Mutating a minibinder against a bacterial solute-binding protein

The target is a family 3 solute-binding protein from Pseudomonadota: MQVKQAIKLLAVALLAALSFTRSPLGAASVAAAETVRVAHDQRFPPFAEVVDGHSAGLAVDVLKAAATQAGLELVLVPVPFVEVQKTLEDGRADAIFPLAINPERVKLFDFSAPLVVTGGALFVRSGAPTPDFAALTGKTVTTPKTGPLAEYIAKRYPDVKLLVTANYDESLNQLVSGQADAAALNFQAGARIARMVVPGKVTEPKTLFWELPLAVAVPKGRRADLVDKLNGGIAAIRADGTWQKINDAYLAQ

The starting binder has 64 residues: MSKKVKDMSDQELYEYLESEYDLPGPEAELYLEFLKEFFPDVDLSTEEGKKEVKEYRNKAKKRS

The predicted pose of the binder on its target:
């Protein structure tokens, strides 16, 4: 009798002590609310910039959504470009974004999965097949003189007839009228302007001929935990449709 | 020594492109890749090197 009661009391006390020591004070208050300071170039439109004193842009919106899924609280720190990397070195930030992934930077940083991919894309009239540049040999491509695409295409694809225009509107009009077989435009800017200026008349590309994958960067070897959390958040918003909704909302503006 | 494009860091090239051409960040990133691929031996610390890149850019951007 007494031994069985002592064992029951010990078991109850042990369970109560385990429940009390498992009190989630630290886990509930700390793990659910990790604060991450993320610096960005104050002038990286349309992905990250300062509008009316606040961080804004397509990459900002994607990062906020991914961070929410990862249980992270963000503090965004806009700085001049020359200070972006310095914020990691002097401890003002834990990460920087958006940064284009390339072989030189992979030696200095660990990167998240891309938040967005930008760069040069080919727009065609609705109902035409989406080409690659090999299918455009001897064909006419229109591109605005603004930005780097005219220079890139002239050097990389010399067998394409290049029409250089003043702006996106002129290139899209040349495409729709049949003066050009394709328009080479920035993916996001081209899609947005095409929806506004020539709605329903062009096919938006699904692939880019010149890619900039834009991601979050941390100092190499130091924040694998943060990269893993961000990758989980990015995967979640891609799987549940949030990423696409954010991109569609940007393109509808 | 010389400051050829292939020997410049991404940071140095980005700052050059922003100051010389006032390119926004995404355009500077694309152009930096372009310079490394097609103009790796150009010395941007010299007036001759700067002129070579500027003249190519002007030619390629000339309206049709």
């Amino acid at each position: 009798m007494q031994v069985k009661q002592a064992i029951k009391l010990l078991a109850v006390a042990l369970l109560a002590a385990l429940s009390f020591t498992r009190s989630p004070l630290g886990a509930a208050s700390v793990a659910a609310a990790e604060t991450v300071r993320v610096a960005h170039d104050q002038r990286f439109p349309p992905f990250a910039e300062v509008v009316d004193g606040h961080s804004a842009g397509l990459a900002v919106d994607v990062l906020k959504a991914a961070a929410t899924q990862a249980g992270l609280e963000l503090v965004l720190v806009p700085v001049p470009f020359v200070e972006v990397q310095k914020t990691l070195e002097d401890g003002r930030a834990d990460a920087i974004f958006p940064l284009a992934i390339n072989p030189e930077r992979v030696k200095l940083f660990d990167f998240s999965a891309p938040l967005v991919v930008t760069g040069g894309a080919l727009f065609v009239r609705s109902g035409a097949p989406t080409p690659d540049f090999a299918a455009l040999t001897g064909k006419t491509v229109t591109t605005p003189k603004t930005g780097p695409l005219a220079e890139y295409i002239a050097k990389r694809y010399p067998d394409v007839k290049l029409l250089v225009t003043a702006n996106y509107d002129e290139s899209l009009n040349q495409l729709v009228s049949g003066q050009a077989d394709a328009a080479a435009l920035n993916f996001q800017a081209g899609a947005r302007i095409a929806r506004m200026v020539v709605p329903g008349k062009v096919t938006e590309p699904k692939t880019l001929f010149w890619e900039l994958p834009l991601a979050v960067a941390v100092p190499k070897g130091r924040r694998a935990d943060l990269v893993d959390k961000l990758n989980g958040g990015i995967a979640a918003i891609r799987a549940d449709g949030t990423w696409q909704k954010i991109n569609d909302a940007y393109l509808a503006q | 020594m010389s400051k050829k494009v292939k020997d410049m860091s991404d940071q140095e090239l980005y700052e050059y492109l922003e100051s010389e051409y006032d390119l926004p960040g995404p355009e500077a990133e694309l152009y930096l890749e372009f310079l490394k691929e097609f103009f790796p031996d150009v010395d941007l610390s010299t007036e001759e090197g700067k002129k070579e890149v500027k003249e190519y850019r002007n030619k390629a951007k000339k309206r049709s």

The binder meets the site with three helices. Helix 1 lies by target Phe81, Asn102 and Glu104. Helix 2 crosses a largely nonpolar target surface that includes Phe44, Pro148, Trp210 and Leu212. Helix 3 sits against target Glu151 and Lys155, and the tail reaches the target strand around Val164.

All structures here are computed, and the effect of each mutation is inferred from a prediction, not measured. Every round mutates the best design so far, called the incumbent.

1. Is L30I/K61E an upgrade? No, it is a predicted downgrade, and the starting design stays. In binder helix 2, Ile30 keeps the leucine's contacts with target Pro148, Trp210 and Leu212. In helix 3, replacing Lys61 removes a salt bridge to target Glu151 and hydrogen bonds to the target backbone at Lys145 and Gly147. Reversing a charge beside a glutamate is the likelier cause, though neither mutation is tested alone.

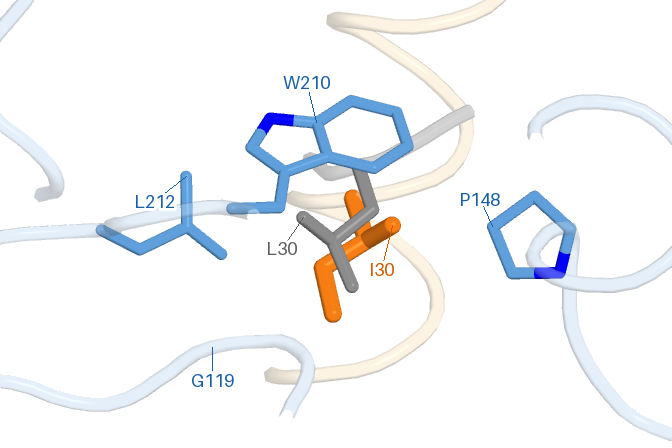
L30I, with the old side chain in gray, the new one in orange, and target Pro148, Trp210 and Leu212 in blue. Here and below, any dashes link polar atoms that lie close in one sampled model; a bond that most other predictions lack is treated as absent in the text.

2. Does the Y14L/E33F variant bind more tightly than the incumbent in the prediction? No, it is predicted to bind less tightly and is dropped. In binder helix 1, Leu14 still rests on target Phe81 but lacks the tyrosine's hydrogen bond to target Asp41. In helix 2, Phe33 lies against target Trp210, to which the glutamate was hydrogen-bonded. Losing either polar contact could account for the result.

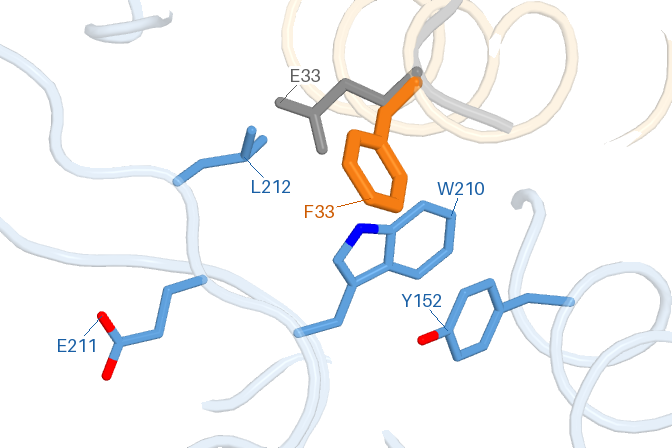
E33F beside target Tyr152, Trp210, Glu211 and Leu212.

3. Is P26V a gain, a loss or neutral for predicted binding? It is neutral in the prediction, so the proline stays. Early in binder helix 2, Pro26 sits against target Phe44 and Phe47. Valine keeps both and also reaches target Thr118, suggesting that either compact nonpolar side chain suits this aromatic patch.

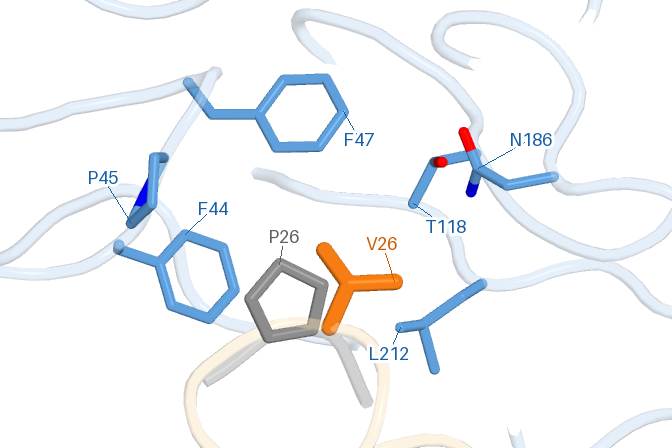
P26V with target Phe44, Phe47 and Thr118.

4. Is the Y56K variant expected to bind less well than the incumbent? Yes, far weaker binding is predicted, and the mutation is discarded. Tyr56 in binder helix 3 lies against target Glu151 and Lys155 and hydrogen-bonds to their backbone. The variant cannot be placed reliably on the target, so its contacts are unknown. Plausibly, lysine cannot replace the ring's broad surface and is repelled by target Lys155.

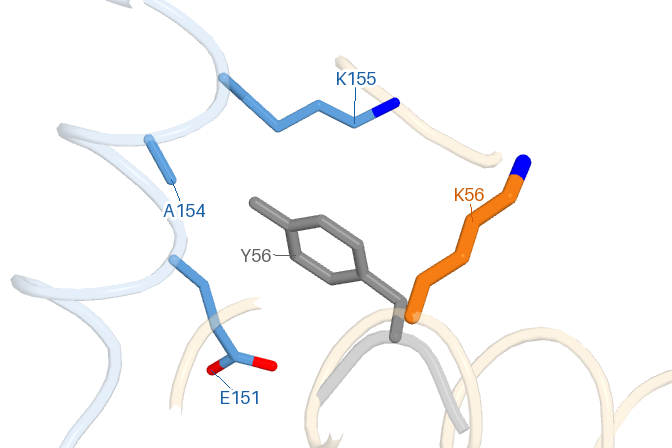
Y56K with target Glu151, Ala154 and Lys155.

5. Is F39L harmful or helpful to the complex? It is predicted to be harmful, so the phenylalanine stays. Phe39, in a binder loop, only grazes target Lys155, and leucine makes no lasting contact. Farther off, binder Lys61 loses its links to target Gly147 and Glu151. The direct contacts explain little; the ring may help hold the binder's helices in position.

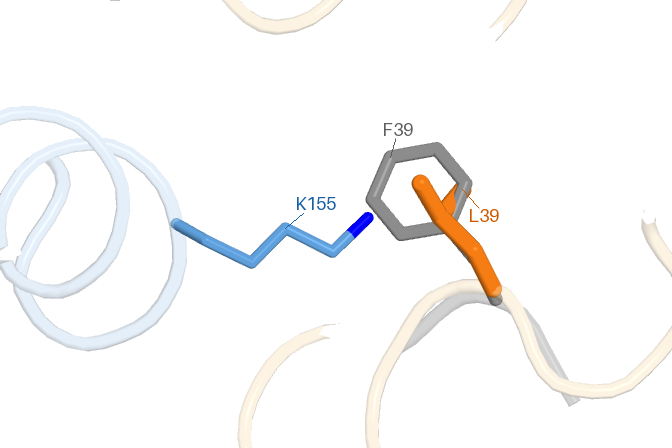
F39L near target Lys155.

6. Is K36L predicted to improve, impair or maintain binding? The prediction is that it impairs binding, and it is set aside. Lys36 in binder helix 2 forms a salt bridge with target Glu104, whereas leucine finds no steady partner. Binder Asp10 also loses hydrogen bonds to target Asn102 and Glu104, so the cost may come from this wider rearrangement.

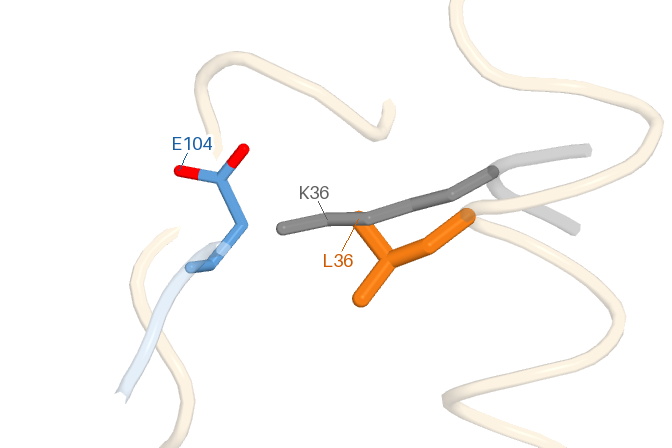
K36L near target Glu104.

7. Is D10S/E33Q an upgrade? Yes, it is a predicted upgrade and becomes the incumbent. Asp10 in binder helix 1 pairs with target Arg105 but holds a negative charge close to target Glu104. Serine gives up that salt bridge, keeps the hydrogen bond to target Asn102 and adds one to Glu104. Binder Gln33 bonds to target Trp210 as the glutamate did. Turning repulsion into a hydrogen bond is a plausible explanation, but the two mutations cannot be credited separately.

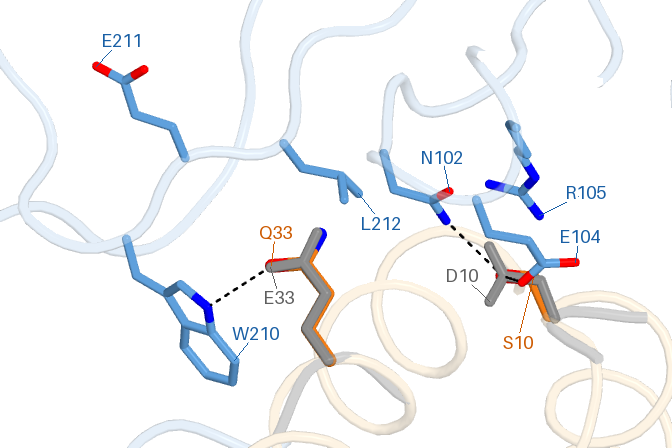
D10S/E33Q with target Asn102, Glu104, Arg105 and Trp210.

8. Is the Q33Y/A60L variant expected to bind more tightly than the incumbent? No, looser binding is expected, and neither mutation is kept. Binder Tyr33 exchanges the hydrogen bond to target Trp210 for one to Asn102, while Leu60 in binder helix 3 adds contact with target Ala154. Elsewhere, binder Tyr31 loses its hydrogen bond to target Glu151. Extra bulk at either position may unsettle the surrounding fit.

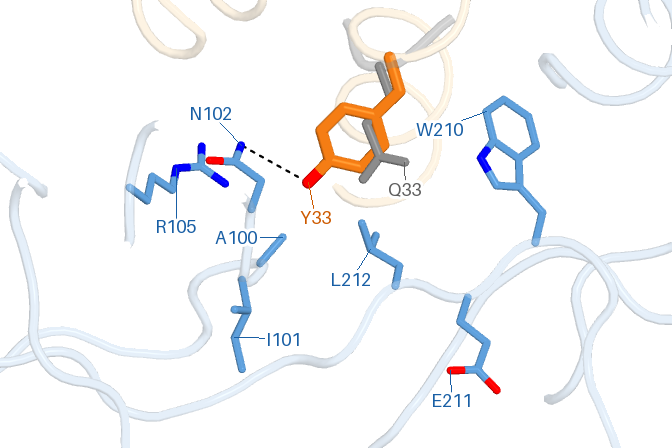
Q33Y among target Asn102, Trp210 and Leu212.

9. Does Y14L count as a gain, a loss or neutral? It is computed to be neutral, and the incumbent stands. Here binder Tyr14 simply leans on target Phe81, as leucine does too. This casts suspicion on E33F in round 2, although the tyrosine then had a hydrogen bond to lose. The salt bridge from binder Lys36 to target Glu104 also disappears without evident cost.

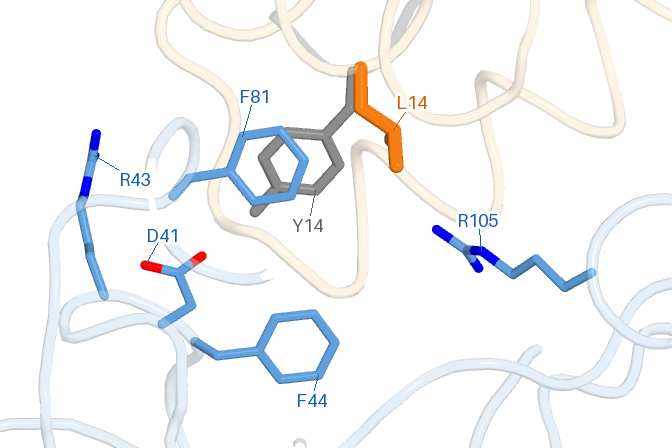
Y14L with target Asp41, Phe81 and Arg105.

10. Would the R63M variant be expected to bind less well than the incumbent? No, comparable binding is predicted, and the arginine stays. In the binder's tail, Arg63 touches target Ala166 and forms a salt bridge with Glu170. Methionine settles on target Val164 instead. The nonpolar contact may offset the lost charge pair, or this position may contribute little.

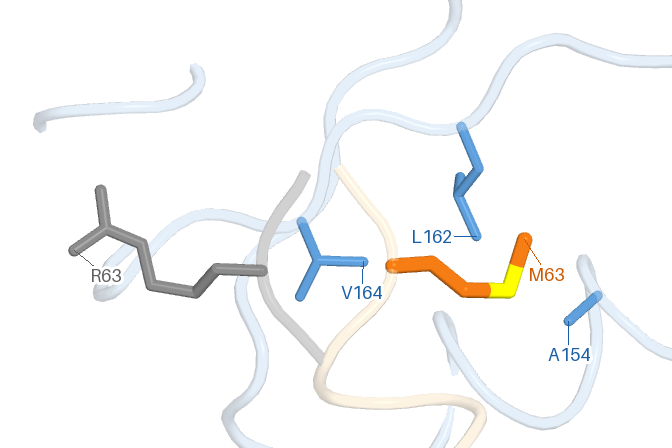
R63M, with the old binder laid onto the new pose, near target Ala154, Leu162 and Val164.

11. Is E27D/L30S harmful or helpful to the complex? Neither; it is modelled as roughly neutral and is not carried forward. Both side chains in binder helix 2 shrink: Asp27 scarcely reaches target Gly147 and Pro148, and Ser30 keeps target Pro148 and Trp210 but loses Leu212. New contacts nearby, including a backbone hydrogen bond from binder Gly25 to target Arg43, may compensate.

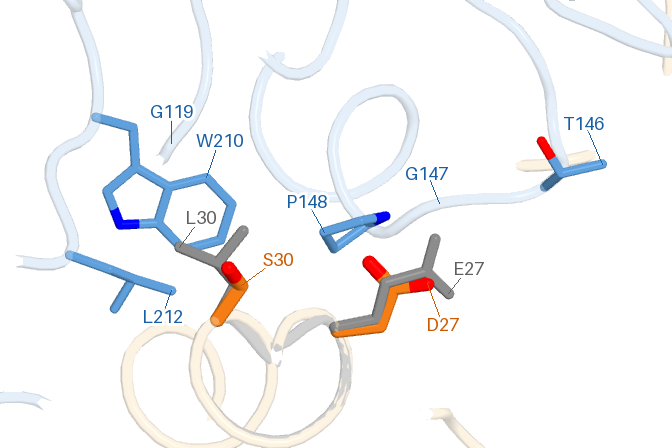
E27D/L30S with target Gly147, Pro148, Trp210 and Leu212.

12. Is P24Y expected to improve, impair or maintain binding? The prediction is that it improves binding, so it joins D10S/E33Q in the incumbent. Pro24, in the loop before binder helix 2, has no consistent target contact at this stage. Tyrosine reaches target Arg43 and Pro45. Aromatic rings sit well against both arginine and proline, so the added packing probably explains the gain.

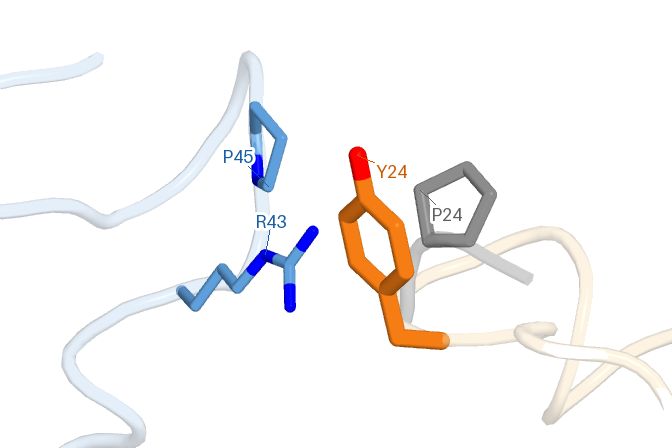
P24Y beside target Arg43 and Pro45.

13. Is A60V an upgrade? No, it is more of a sidegrade in the prediction, and alanine remains. Binder Ala60 touches target Glu151, and valine extends that contact to Ala150 and Ala154. Meanwhile, binder Lys61 loses its hydrogen bond to target Lys145, and binder Arg63 its salt bridge to target Glu170. The gains and losses may cancel.

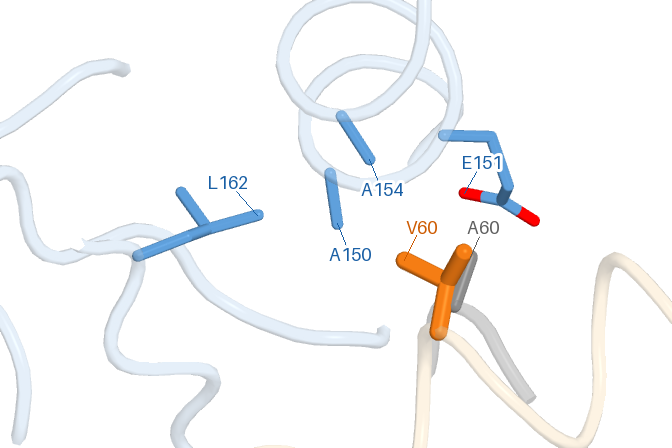
A60V with target Ala150, Glu151 and Ala154.

14. Is the E15D variant expected to bind more tightly than the incumbent? No, it is expected to bind about as tightly and is not adopted. Glu15 in binder helix 1 rests against target Phe81, while the shorter aspartate only brushes target Val82. The glutamate's contact seems to be worth little.

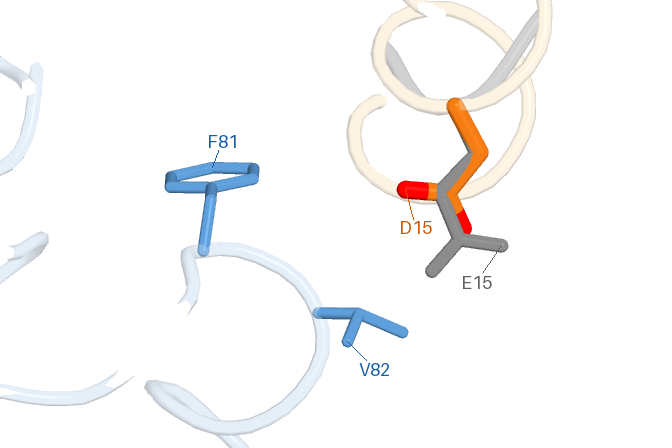
E15D near target Phe81 and Val82.

15. Is R63Y a gain, a loss or neutral for modelled binding? It is predicted to be neutral, leaving the incumbent in place. Binder Arg63 now touches target Thr165 and pairs with Glu170; tyrosine lies along target Val164 and Thr165. As with methionine, the tail appears able to trade its salt bridge for packing.

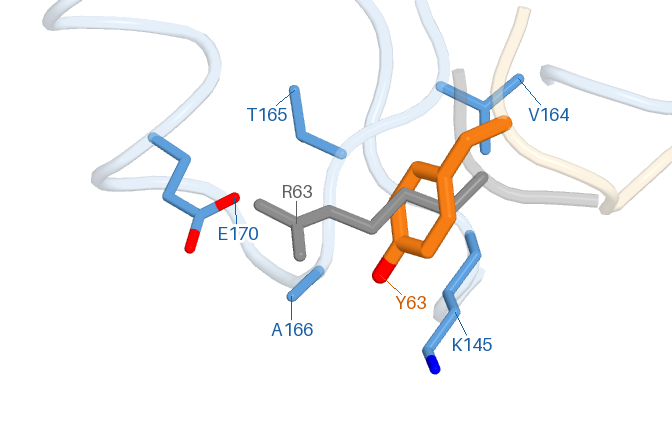
R63Y with target Val164, Thr165 and Glu170.

16. Is the E15G/Q33L variant predicted to bind less well than the incumbent? No, similar binding is expected, and the incumbent holds. Glycine at binder position 15 gives up the contact with target Phe81. Binder Gln33 by now only skims the target around Asn102 and Trp210, and leucine rests on Asn102. Neither replaced side chain seems essential in this design.

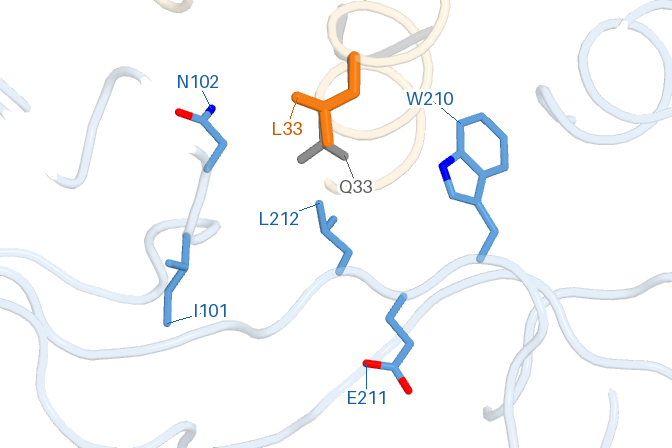
Q33L among target Ile101, Asn102, Trp210 and Leu212.

17. Is L32I/E37W harmful or helpful to the complex? Neither; the computed effect is roughly neutral, and the pair is not kept. In binder helix 2, position 32 loses a faint contact with target Asn102. Binder Glu37 hardly reaches target Tyr152 and Arg156, whereas tryptophan lies against Tyr152 and Trp210. That aromatic packing may be offset by the loss of the salt bridge between binder Lys36 and target Glu104.

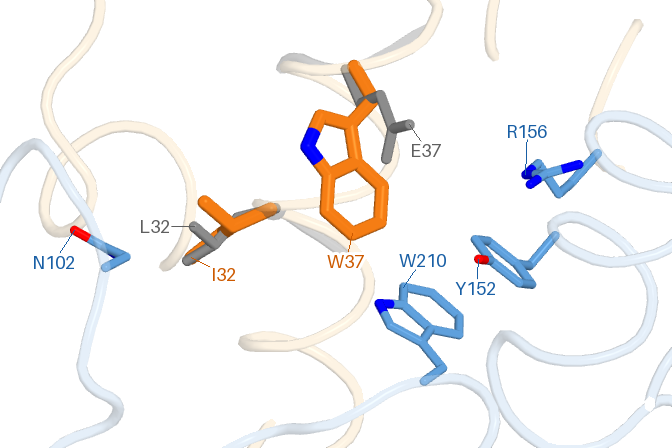
L32I/E37W with target Asn102, Tyr152, Arg156 and Trp210.

The best design overall carries D10S/P24Y/E33Q, from rounds 7 and 12. Its interface is modelled with confidence, and it is predicted to bind far better than the start.

Its sequence is: MSKKVKDMSSQELYEYLESEYDLYGPEAELYLQFLKEFFPDVDLSTEEGKKEVKEYRNKAKKRS

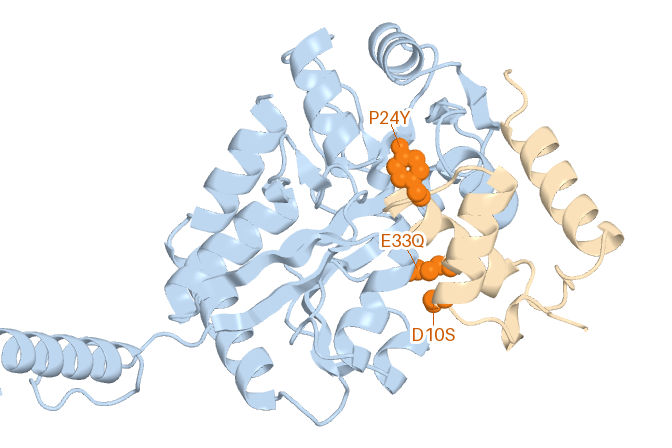
The final complex, with the target in pale blue, the binder in pale orange and the side chains changed by D10S/P24Y/E33Q as orange spheres.

The predictions favor aromatic side chains against the target helix bearing Glu151 and Lys155. Binder Tyr56, which offers both a ring and a hydroxyl, has the strongest evidence, and Phe39 is preferred to leucine. Binder Tyr31, Phe34 and Phe38 cover the same helix but are untested, as are the salt bridges from binder Glu29 to target Arg105 and from binder Arg57 to target Glu151. Another ring, binder Tyr24, is favored over proline beside target Arg43 and Pro45.

Near target Asn102 and Glu104, the favored design has a small, uncharged hydrogen-bonding residue, Ser10, introduced together with Gln33. Lysine is preferred to leucine at binder position 36, although its salt bridge alone may not be the reason. Against target Phe44 and Phe47, a compact nonpolar residue serves at binder position 26. Binder positions 15 and 63 accept varied side chains, and extra packing at 37 or 60 brings no net gain in the variants tried.

The predictions argue against lysine at binder position 56 and leucine at 36 or 39. With less certainty, since these mutations come only in pairs, they also argue against an aromatic ring at binder position 33 and a negative charge at 61, near target Glu151.